Changing a nanobody against dihydropteroate synthase

A tyrosine on a helix, flanked by arginines and lysines and lying beside a hydrophobic patch, marks this site on dihydropteroate synthase from Enterobacteriaceae.

Target sequence: IQGKGIVNSISMKEGVDAFIHHAKLLRRYGAAVVVMAFDEQGQADTRARKIEICRRAYKILTGEVGFPAEDIIFDLNIFAVATGIE

Starting nanobody: QVQLQESGGGLVQAGSSLRLACAATGSFSSIVIMGWYRQAPGKQRGMVAIIDSDGSANYADSVKGRFTISRDNAKNTVYLQMNSLKPEDTATYYCHAVALLADSSSGTLRLYWGQGTQVTVSS

Structure prediction before any mutation:
């Protein structure tokens, strides 16, 4: 979306409270955001963990934070790690 | 890719009910979240309700107790029952889905939007 800053990235690596704090700040500035597939246990290492982390992040962002869904971008680096595609 | 087809919008009087439906078709391995967003003229698109594949639902505060979202996983269809409609509910309602594509080995989730259906509530 032209004219809108994109922050790359935020994640739940430092916990849900920090994730929410950063997302609220970005929402206030009108930025789009890349969400990485990390939780408190680290980077997702399976397809199932990637889906669950992104599902959880989506629900927090669109619910508790009220982040515009059209401004959420899931991390394409999951692509490279999971498939070996360079 | 996923196509979303909405139906059920219209013009009604305040206090009336409407039921929206949206069917998802296309190439996907799973639809993780389905839901409804709305946009009134001059406003940003906002979440109305979303529902997970296990039936867990989240609602915007402005519609809690009046709107009910439900999902038929076998038909890949989401519904929005809208009761006690108010003029401030007037908007274009967009079907929304978060889906895993059928041909993706990476687990990439993509966001999809329908074309929208108009709901107009007159006083």
């Amino acid at each position: 979306i032209q004219g809108k800053g994109i922050v790359n990235s935020i994640s739940m690596k430092e916990g849900v409270d920090a994730f929410i704090h950063h997302a609220k700040l970005l929402r206030r500035y009108g930025a789009a955001v890349v969400v990485m597939a990390f939780d408190e246990q680290g980077q997702a290492d399976t397809r199932a963990r990637k889906i669950e982390i992104c599902r959880r992040a989506y629900k927090i962002l669109t619910g508790e934070v009220g982040f515009p869904a059209e401004d959420i971008i899931f991390d394409l680096n999951i692509f490279a790690v999971a498939t070996g595609i360079e | 890719q996923v196509q979303l087809q909405e139906s059920g919008g219209g013009l009604v009087q305040a206090g009336s009910s409407l039921r929206l439906a949206c069917a998802a078709t296309g190439s996907f391995s799973s639809i993780v979240i389905m839901g409804w967003y709305r946009q009134a003229p001059g406003k940003q698109r906002g979440m109305v309700a979303i529902i997970d594949s296990d039936g867990s639902a989240n609602y915007a505060d402005s519609v809690k107790g009046r709107f009910t979202i439900s999902r038929d996983n076998a038909k890949n269809t989401v519904y929005l029952q809208m009761n006690s409609l108010k003029p401030e509910d007037t908007a274009t309602y967009y079907c929304h889905a978060v889906a895993l594509l059928a041909d993706s080995s990476s687990g990439t989730l993509r966001l999809y939007w329908g074309q929208g259906t108009q709901v107009t509530v007159s006083s």

All structures here, and all judgments of whether binding rises, falls or holds, are computed rather than measured. Numbering runs sequentially along each chain, following no antibody scheme. Every change is in the binder, and each mutant is built on and compared with the reference, the best design so far.

Q: Asp54 in CDR2 and Gly107 in CDR3 make no lasting contact with the target. What do Asp54Leu and Gly107Asp do to binding?

A: Predicted binding becomes stronger, and this mutant becomes the reference. Asp107 forms salt bridges with the target's Arg47 and Lys50, rests against Leu76 and makes a backbone hydrogen bond to Asn77. Leu54 finds no steady partner, while binder Ser56 gains a hydrogen bond to target Lys59. Charge pairing is a plausible cause, though the two changes are not separated.

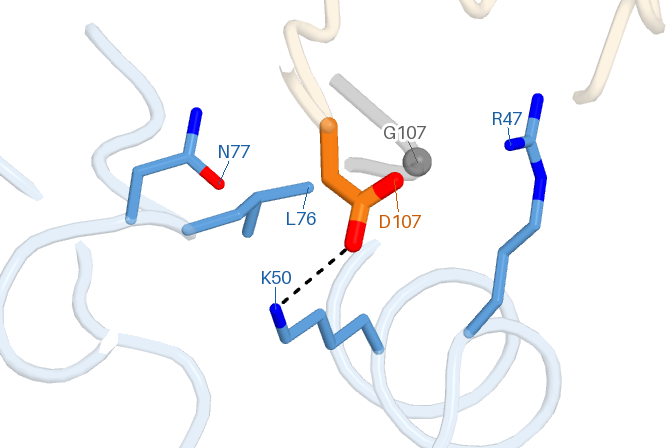
Gly107Asp, with the old residue gray, the new one orange, and target Arg47, Lys50, Leu76 and Asn77 blue. Throughout, dashed lines are the polar contacts of just the one model drawn; some don't hold up in repeat predictions, and the text doesn't count them.

Q: The binder's Asn58, in CDR2, only grazes target Lys59. Can you say whether Asn58Pro raises binding?

A: It doesn't; it lowers predicted binding, and no reliable bound arrangement emerges. Proline may distort the backbone here.

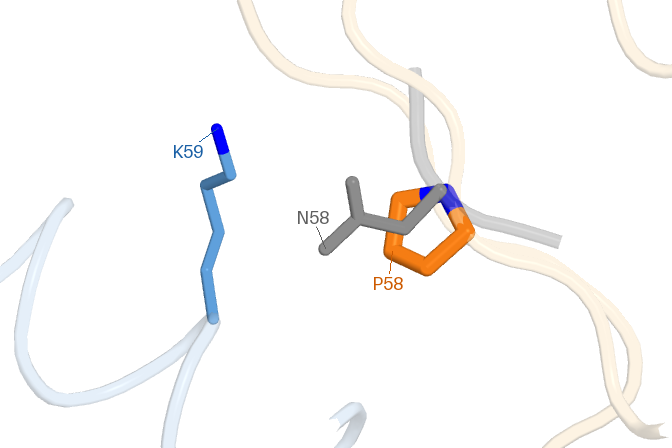
Asn58Pro beside target Lys59.

Q: In CDR3, Leu109 lies against the target's Cys54, Phe74 and Leu76, and Leu111 against its Ala69 and Phe74. Do Leu109Glu and Leu111Asn reduce the binder's hold?

A: Yes, the modelled hold is greatly reduced, and the binder cannot be placed with confidence. Polar side chains probably make a poor cover for this hydrophobic patch.

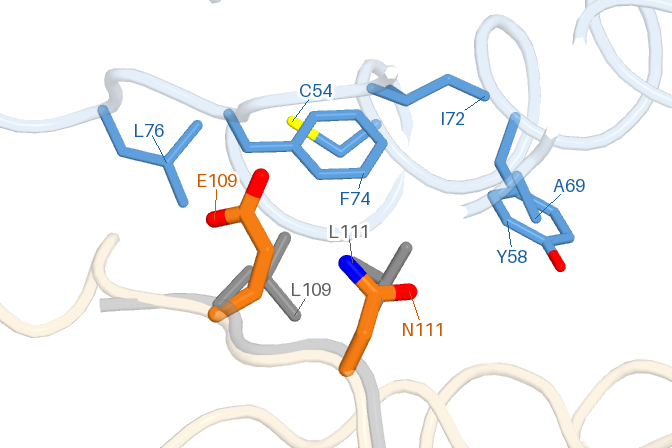
Leu109Glu and Leu111Asn laid onto the earlier pose, with target Cys54, Ala69, Phe74 and Leu76.

Q: What consequence does Asn58Asp have, at the position that brushes target Lys59?

A: Essentially none; computed binding is about the same, and the reference stays. Asp58 forms a salt bridge with target Lys59, and binder Ser56 adds a backbone hydrogen bond to that lysine. An exposed charge pair may only just repay the cost of displacing water.

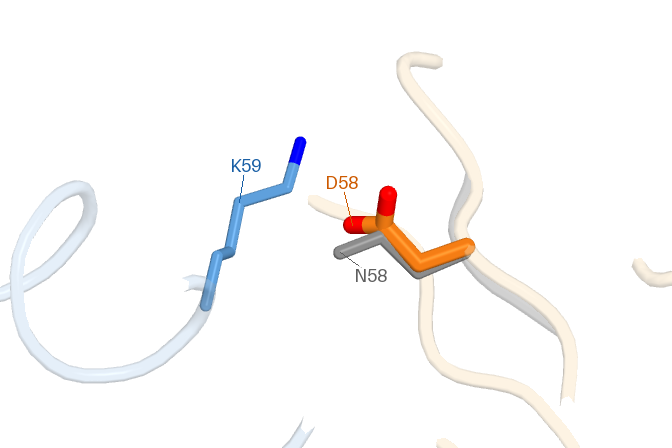
Asn58Asp beside target Lys59.

Q: Val98 in CDR3 leans on target Tyr58, and Asp107 pairs with target Arg47 and Lys50. Do Val98Tyr and Asp107Gly raise binding?

A: They don't; predicted binding falls sharply, leaving no trustworthy pose. Glycine cannot make the salt bridges, and tyrosine may crowd the space that valine fills, so either could be responsible.

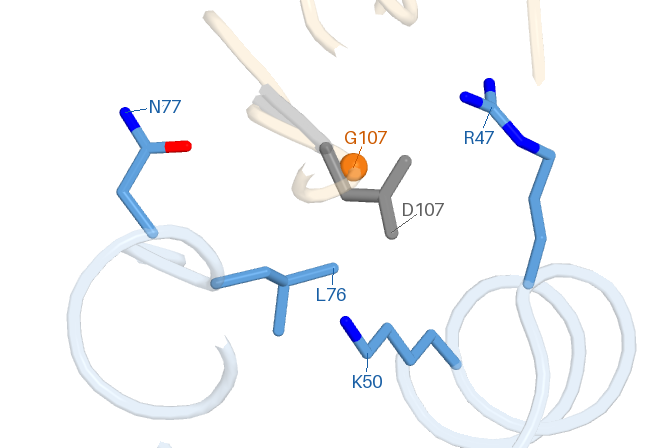
Asp107Gly with target Arg47, Lys50, Leu76 and Asn77.

Q: Asp52 in CDR2 makes salt bridges with target Arg55 and Lys59, and Ser106 in CDR3 hydrogen-bonds to target Asn77. Do Asp52Gln and Ser106Thr loosen the hold?

A: Yes, the expected hold is far looser, and the complex is too uncertain to read contacts from. Losing a negative charge between two basic residues seems a likely cause, though threonine may contribute.

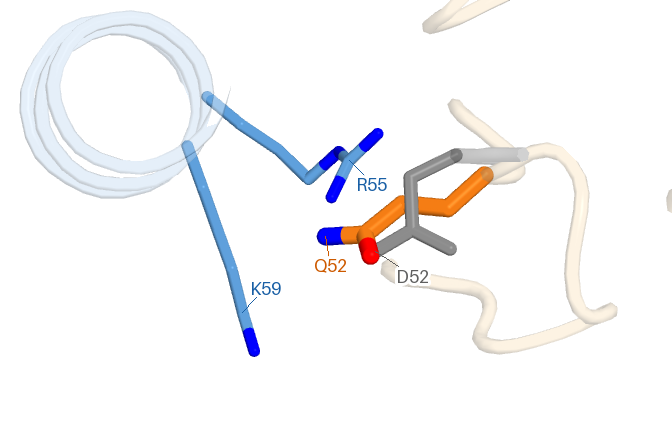
Asp52Gln with target Arg55 and Lys59.

Q: Ile50 in CDR2 sits against target Tyr58 and Lys59, while Thr108 in CDR3 skims target Asn77. How do Ile50Tyr and Thr108Ser affect binding?

A: Binding is predicted to strengthen, and both changes are kept. Tyr50 still meets target Tyr58 and adds a hydrogen bond to target Thr62, while Ser108 has no stable contact. Binder Trp113 gains contact with target Glu70, and binder Leu111 loses target Ala69. Tyrosine may suit this spot by combining a ring for packing with a hydroxyl at long reach.

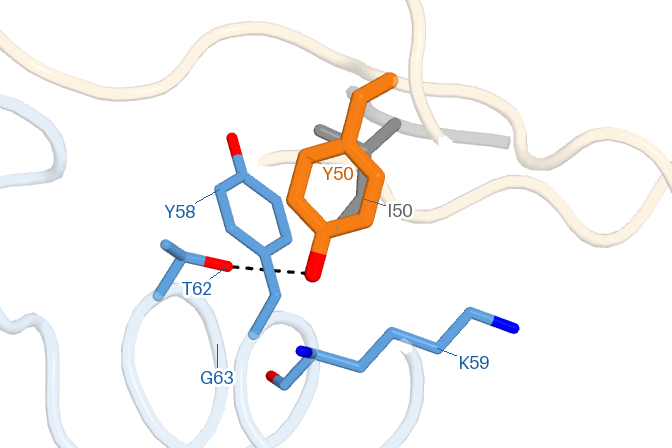
Ile50Tyr with target Tyr58, Lys59 and Thr62.

Q: Asn58 still makes only glancing contact with target Lys59. Can you say whether Asn58Trp raises binding?

A: It doesn't; computed binding drops steeply, with no dependable placement of the binder. The large ring may not fit where the small asparagine and aspartate do.

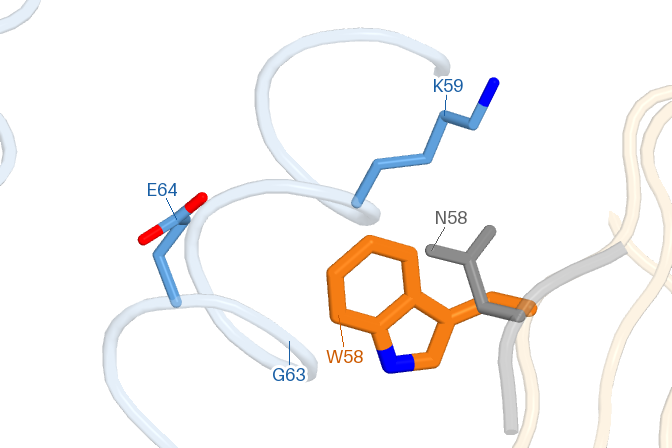
Asn58Trp with target Lys59, Gly63 and Glu64.

Q: Ser53 in CDR2 has no regular partner on the target. Does Ser53Asp reduce the hold?

A: No, the predicted hold becomes firmer, making this the reference. Asp53 forms a salt bridge with target Arg55, while binder Asp52 gives up its own bridge to that arginine and keeps the one to target Lys59. The benefit probably comes from each basic residue having its own acidic partner.

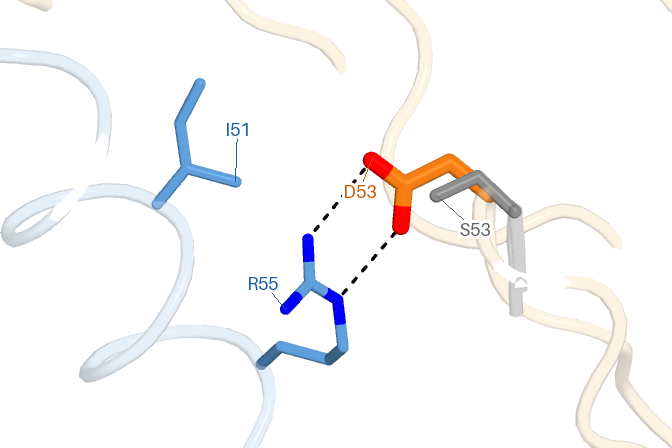
Ser53Asp with target Ile51 and Arg55.

Q: Tyr50 contacts target Tyr58 and Lys59 and hydrogen-bonds to Thr62. Binder Asp52 lies against target Arg55 and pairs with Lys59. What follows from Tyr50Phe and Asp52Arg?

A: Modelled binding becomes much weaker, and no convincing complex forms. Phenylalanine lacks the bonding hydroxyl, and arginine would bring a positive charge near two others; both may hurt.

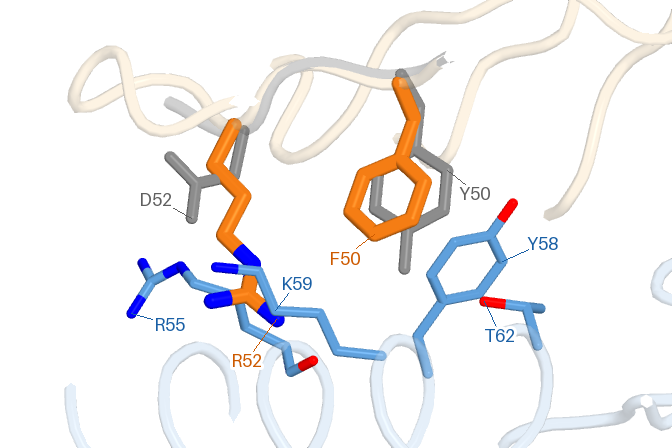
Tyr50Phe and Asp52Arg laid onto the earlier pose, with target Arg55, Tyr58, Lys59 and Thr62.

Q: Ser56 in CDR2 just reaches target Lys59, and Leu101 in CDR3 has no persistent target contact. Do Ser56Gly and Leu101Ile raise binding?

A: They do in the prediction, and both carry forward. Neither new residue touches more than its predecessor. Binder Asp107 now also presses against target Arg47, and binder Asp52 packs less closely with target Lys59. These contacts do not clearly explain the gain.

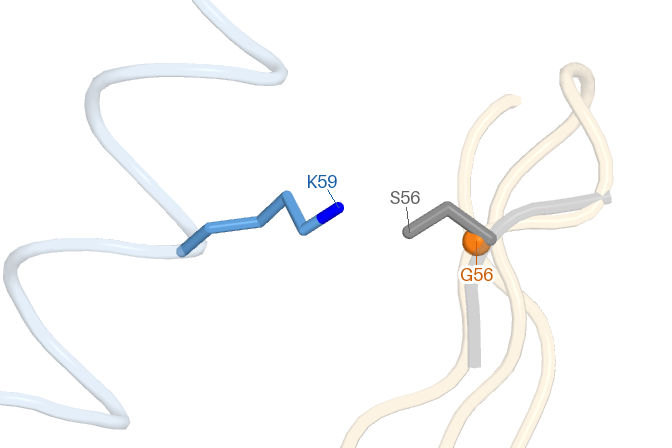
Ser56Gly beside target Lys59.

Q: Asn58 grazes target Lys59, and Asp107 holds target Arg47 and Lys50 through packing and salt bridges. Do Asn58Asp and Asp107Asn weaken the hold?

A: Yes, the computed hold is far weaker. Asn107 only brushes the target, and neither a salt bridge from Asp58 to target Lys59 nor new hydrogen bonds from binder Ser29 and Ser30 to target Arg47 compensate. Since Asn58Asp alone is neutral on an earlier reference, the lost charge at 107 is the likely cause.

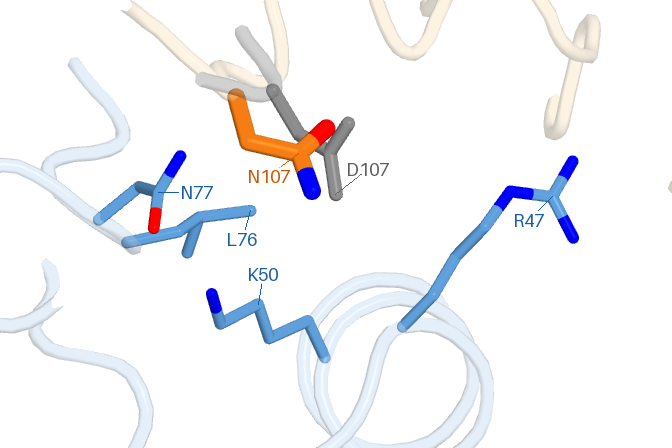
Asp107Asn with target Arg47, Lys50, Leu76 and Asn77.

Q: With Val98 against target Tyr58 and Asp107 bridging target Arg47 and Lys50, what consequence do Val98Ile and Asp107Gln have?

A: Predicted binding becomes much weaker. Ile98 reaches the target's Cys54 and Phe74 as well as Tyr58, but Gln107 makes only faint contacts. Binder Tyr50 loses target Lys59 and Thr62, and binder Asp52 loses its salt bridge. The missing charge probably matters, and the larger isoleucine may also shift CDR2.

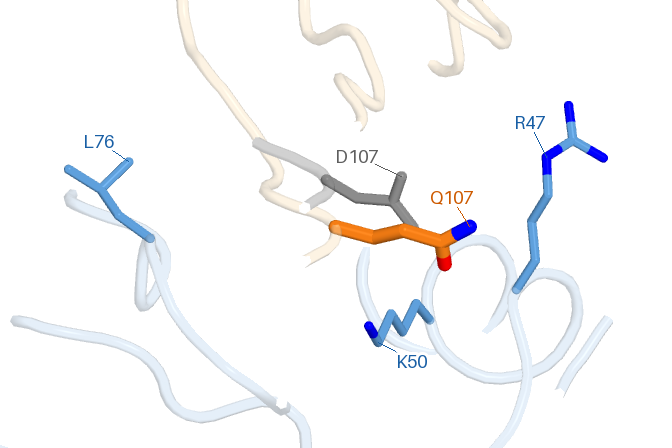
Asp107Gln with target Arg47, Lys50 and Leu76.

Q: Leu54 by now rests on target Arg55, and Val98 on target Tyr58. Can you say whether Leu54Gly with Val98Ile raises binding?

A: It doesn't; it lowers expected binding greatly. Gly54 loses the contact, while Ile98 simply keeps target Tyr58. Leucine may be useful against the arginine's carbon chain, or isoleucine may fit poorly; this pair cannot tell which.

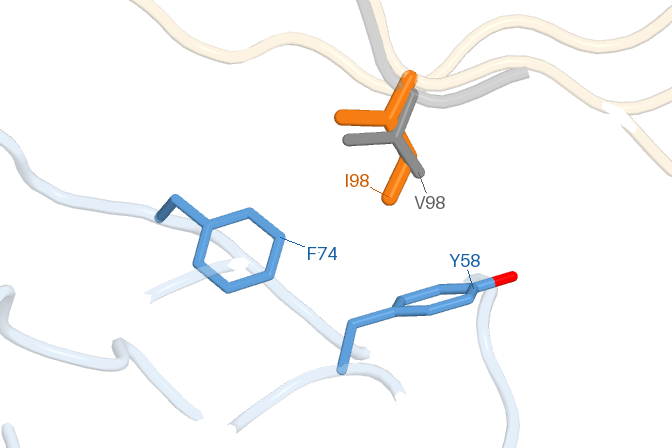
Val98Ile with target Tyr58 and Phe74.

Q: Val98 touches target Tyr58, and Leu111 touches target Phe74. Do Val98Ile and Leu111Val reduce the hold?

A: Yes, the modelled hold is much reduced. Val111 keeps target Phe74, and Ile98 adds target Cys54 and Phe74, yet binder Tyr50 and Asp52 again lose their bonds to target Thr62 and Lys59. Extra packing in the middle may come at the expense of polar contacts nearby.

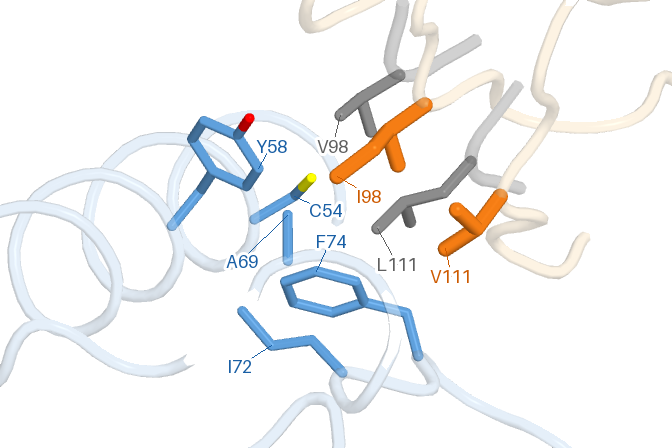
Val98Ile and Leu111Val with target Cys54, Tyr58 and Phe74.

Q: Asp52 pairs with target Lys59, and Asp53 with target Arg55. What do Asp52Leu and Asp53Glu do to binding?

A: Binding is predicted to become far weaker, and the binder's position is unresolved. Leucine removes one charge, and the longer glutamate may misplace the other.

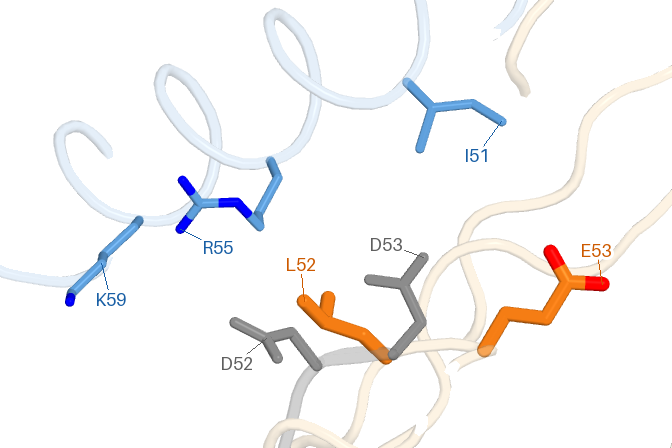
Asp52Leu and Asp53Glu with target Ile51, Arg55 and Lys59.

Q: Tyr50 engages the target's Tyr58, Lys59 and Thr62, and Asp107 its Arg47 and Lys50. Do Tyr50Ser and Asp107Glu raise binding?

A: They don't; they lower computed binding. Ser50 makes no steady contact. Glu107 keeps the salt bridge to target Arg47 and gains a backbone hydrogen bond with target Ile78, but loses Lys50. Retaining the charge may explain why this loss is milder than in mutants that neutralize position 107.

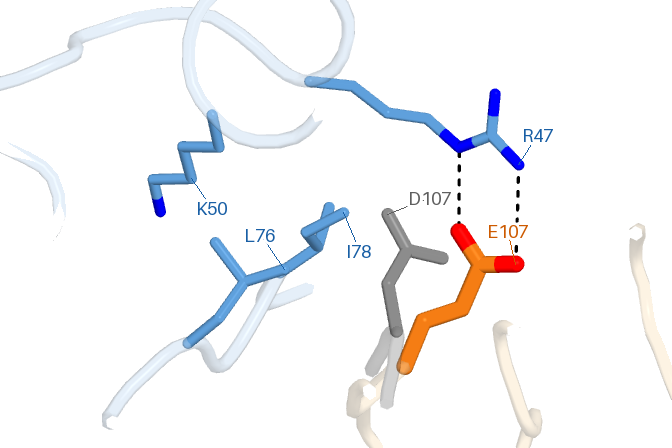
Asp107Glu with target Arg47, Lys50, Leu76 and Ile78.

Q: Tyr50 lies against target Tyr58 and Lys59 and bonds to Thr62, while binder Asn58 skims that lysine. Do Tyr50Gln and Asn58Gln loosen the hold?

A: Yes, the predicted hold is reduced. Gln50 keeps the hydrogen bond to target Thr62 but not the packing, and Gln58 settles against target Lys59 and bonds to its backbone. Binder Tyr37 loses its hydrogen bond to target Tyr58. This suggests that a hydrogen bond alone does not replace the ring at position 50.

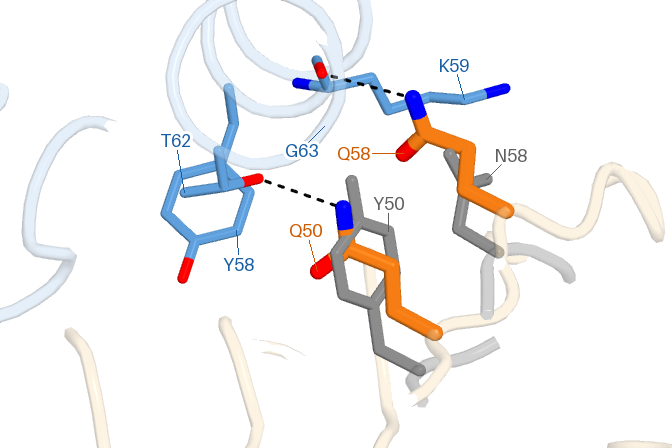
Tyr50Gln and Asn58Gln with target Tyr58, Lys59 and Thr62.

The best design is the reference reached with Ser56Gly and Leu101Ile, which also carries Ile50Tyr, Ser53Asp, Asp54Leu, Gly107Asp and Thr108Ser. It is predicted to bind far better than the starting nanobody, with a confidently modelled interface.

Final sequence: QVQLQESGGGLVQAGSSLRLACAATGSFSSIVIMGWYRQAPGKQRGMVAYIDDLGGANYADSVKGRFTISRDNAKNTVYLQMNSLKPEDTATYYCHAVALIADSSSDSLRLYWGQGTQVTVSS

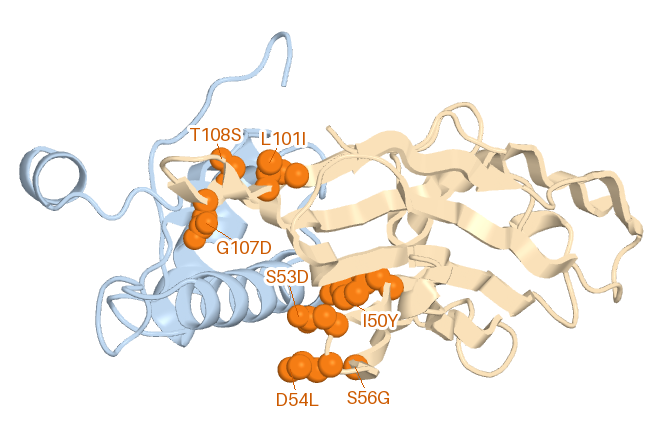
The whole final complex, with the target pale blue, the binder pale orange and the side chains that differ from the start as orange spheres.

The predictions favor a binder that meets this target's basic helix with short acidic side chains: Asp107 for the target's Arg47 and Lys50, Asp53 for its Arg55, and Asp52 for its Lys59. Placement matters, since another aspartate at binder position 58 brings no clear gain.

Around target Tyr58, they favor packing from binder Ile33, Val98 and Tyr50, with hydrogen bonds from Tyr37 and His96; Tyr50 also bonds to target Thr62. Binder Leu109 and Leu111 supply hydrophobic cover for the patch around target Phe74, and binder Trp113 rests on target Ala69 and Glu70.

They disfavor proline or tryptophan at binder position 58. On the less direct evidence of paired changes, they also argue against removing the acid at 52 or 107, enlarging Val98, replacing Tyr50, or making 109 and 111 polar.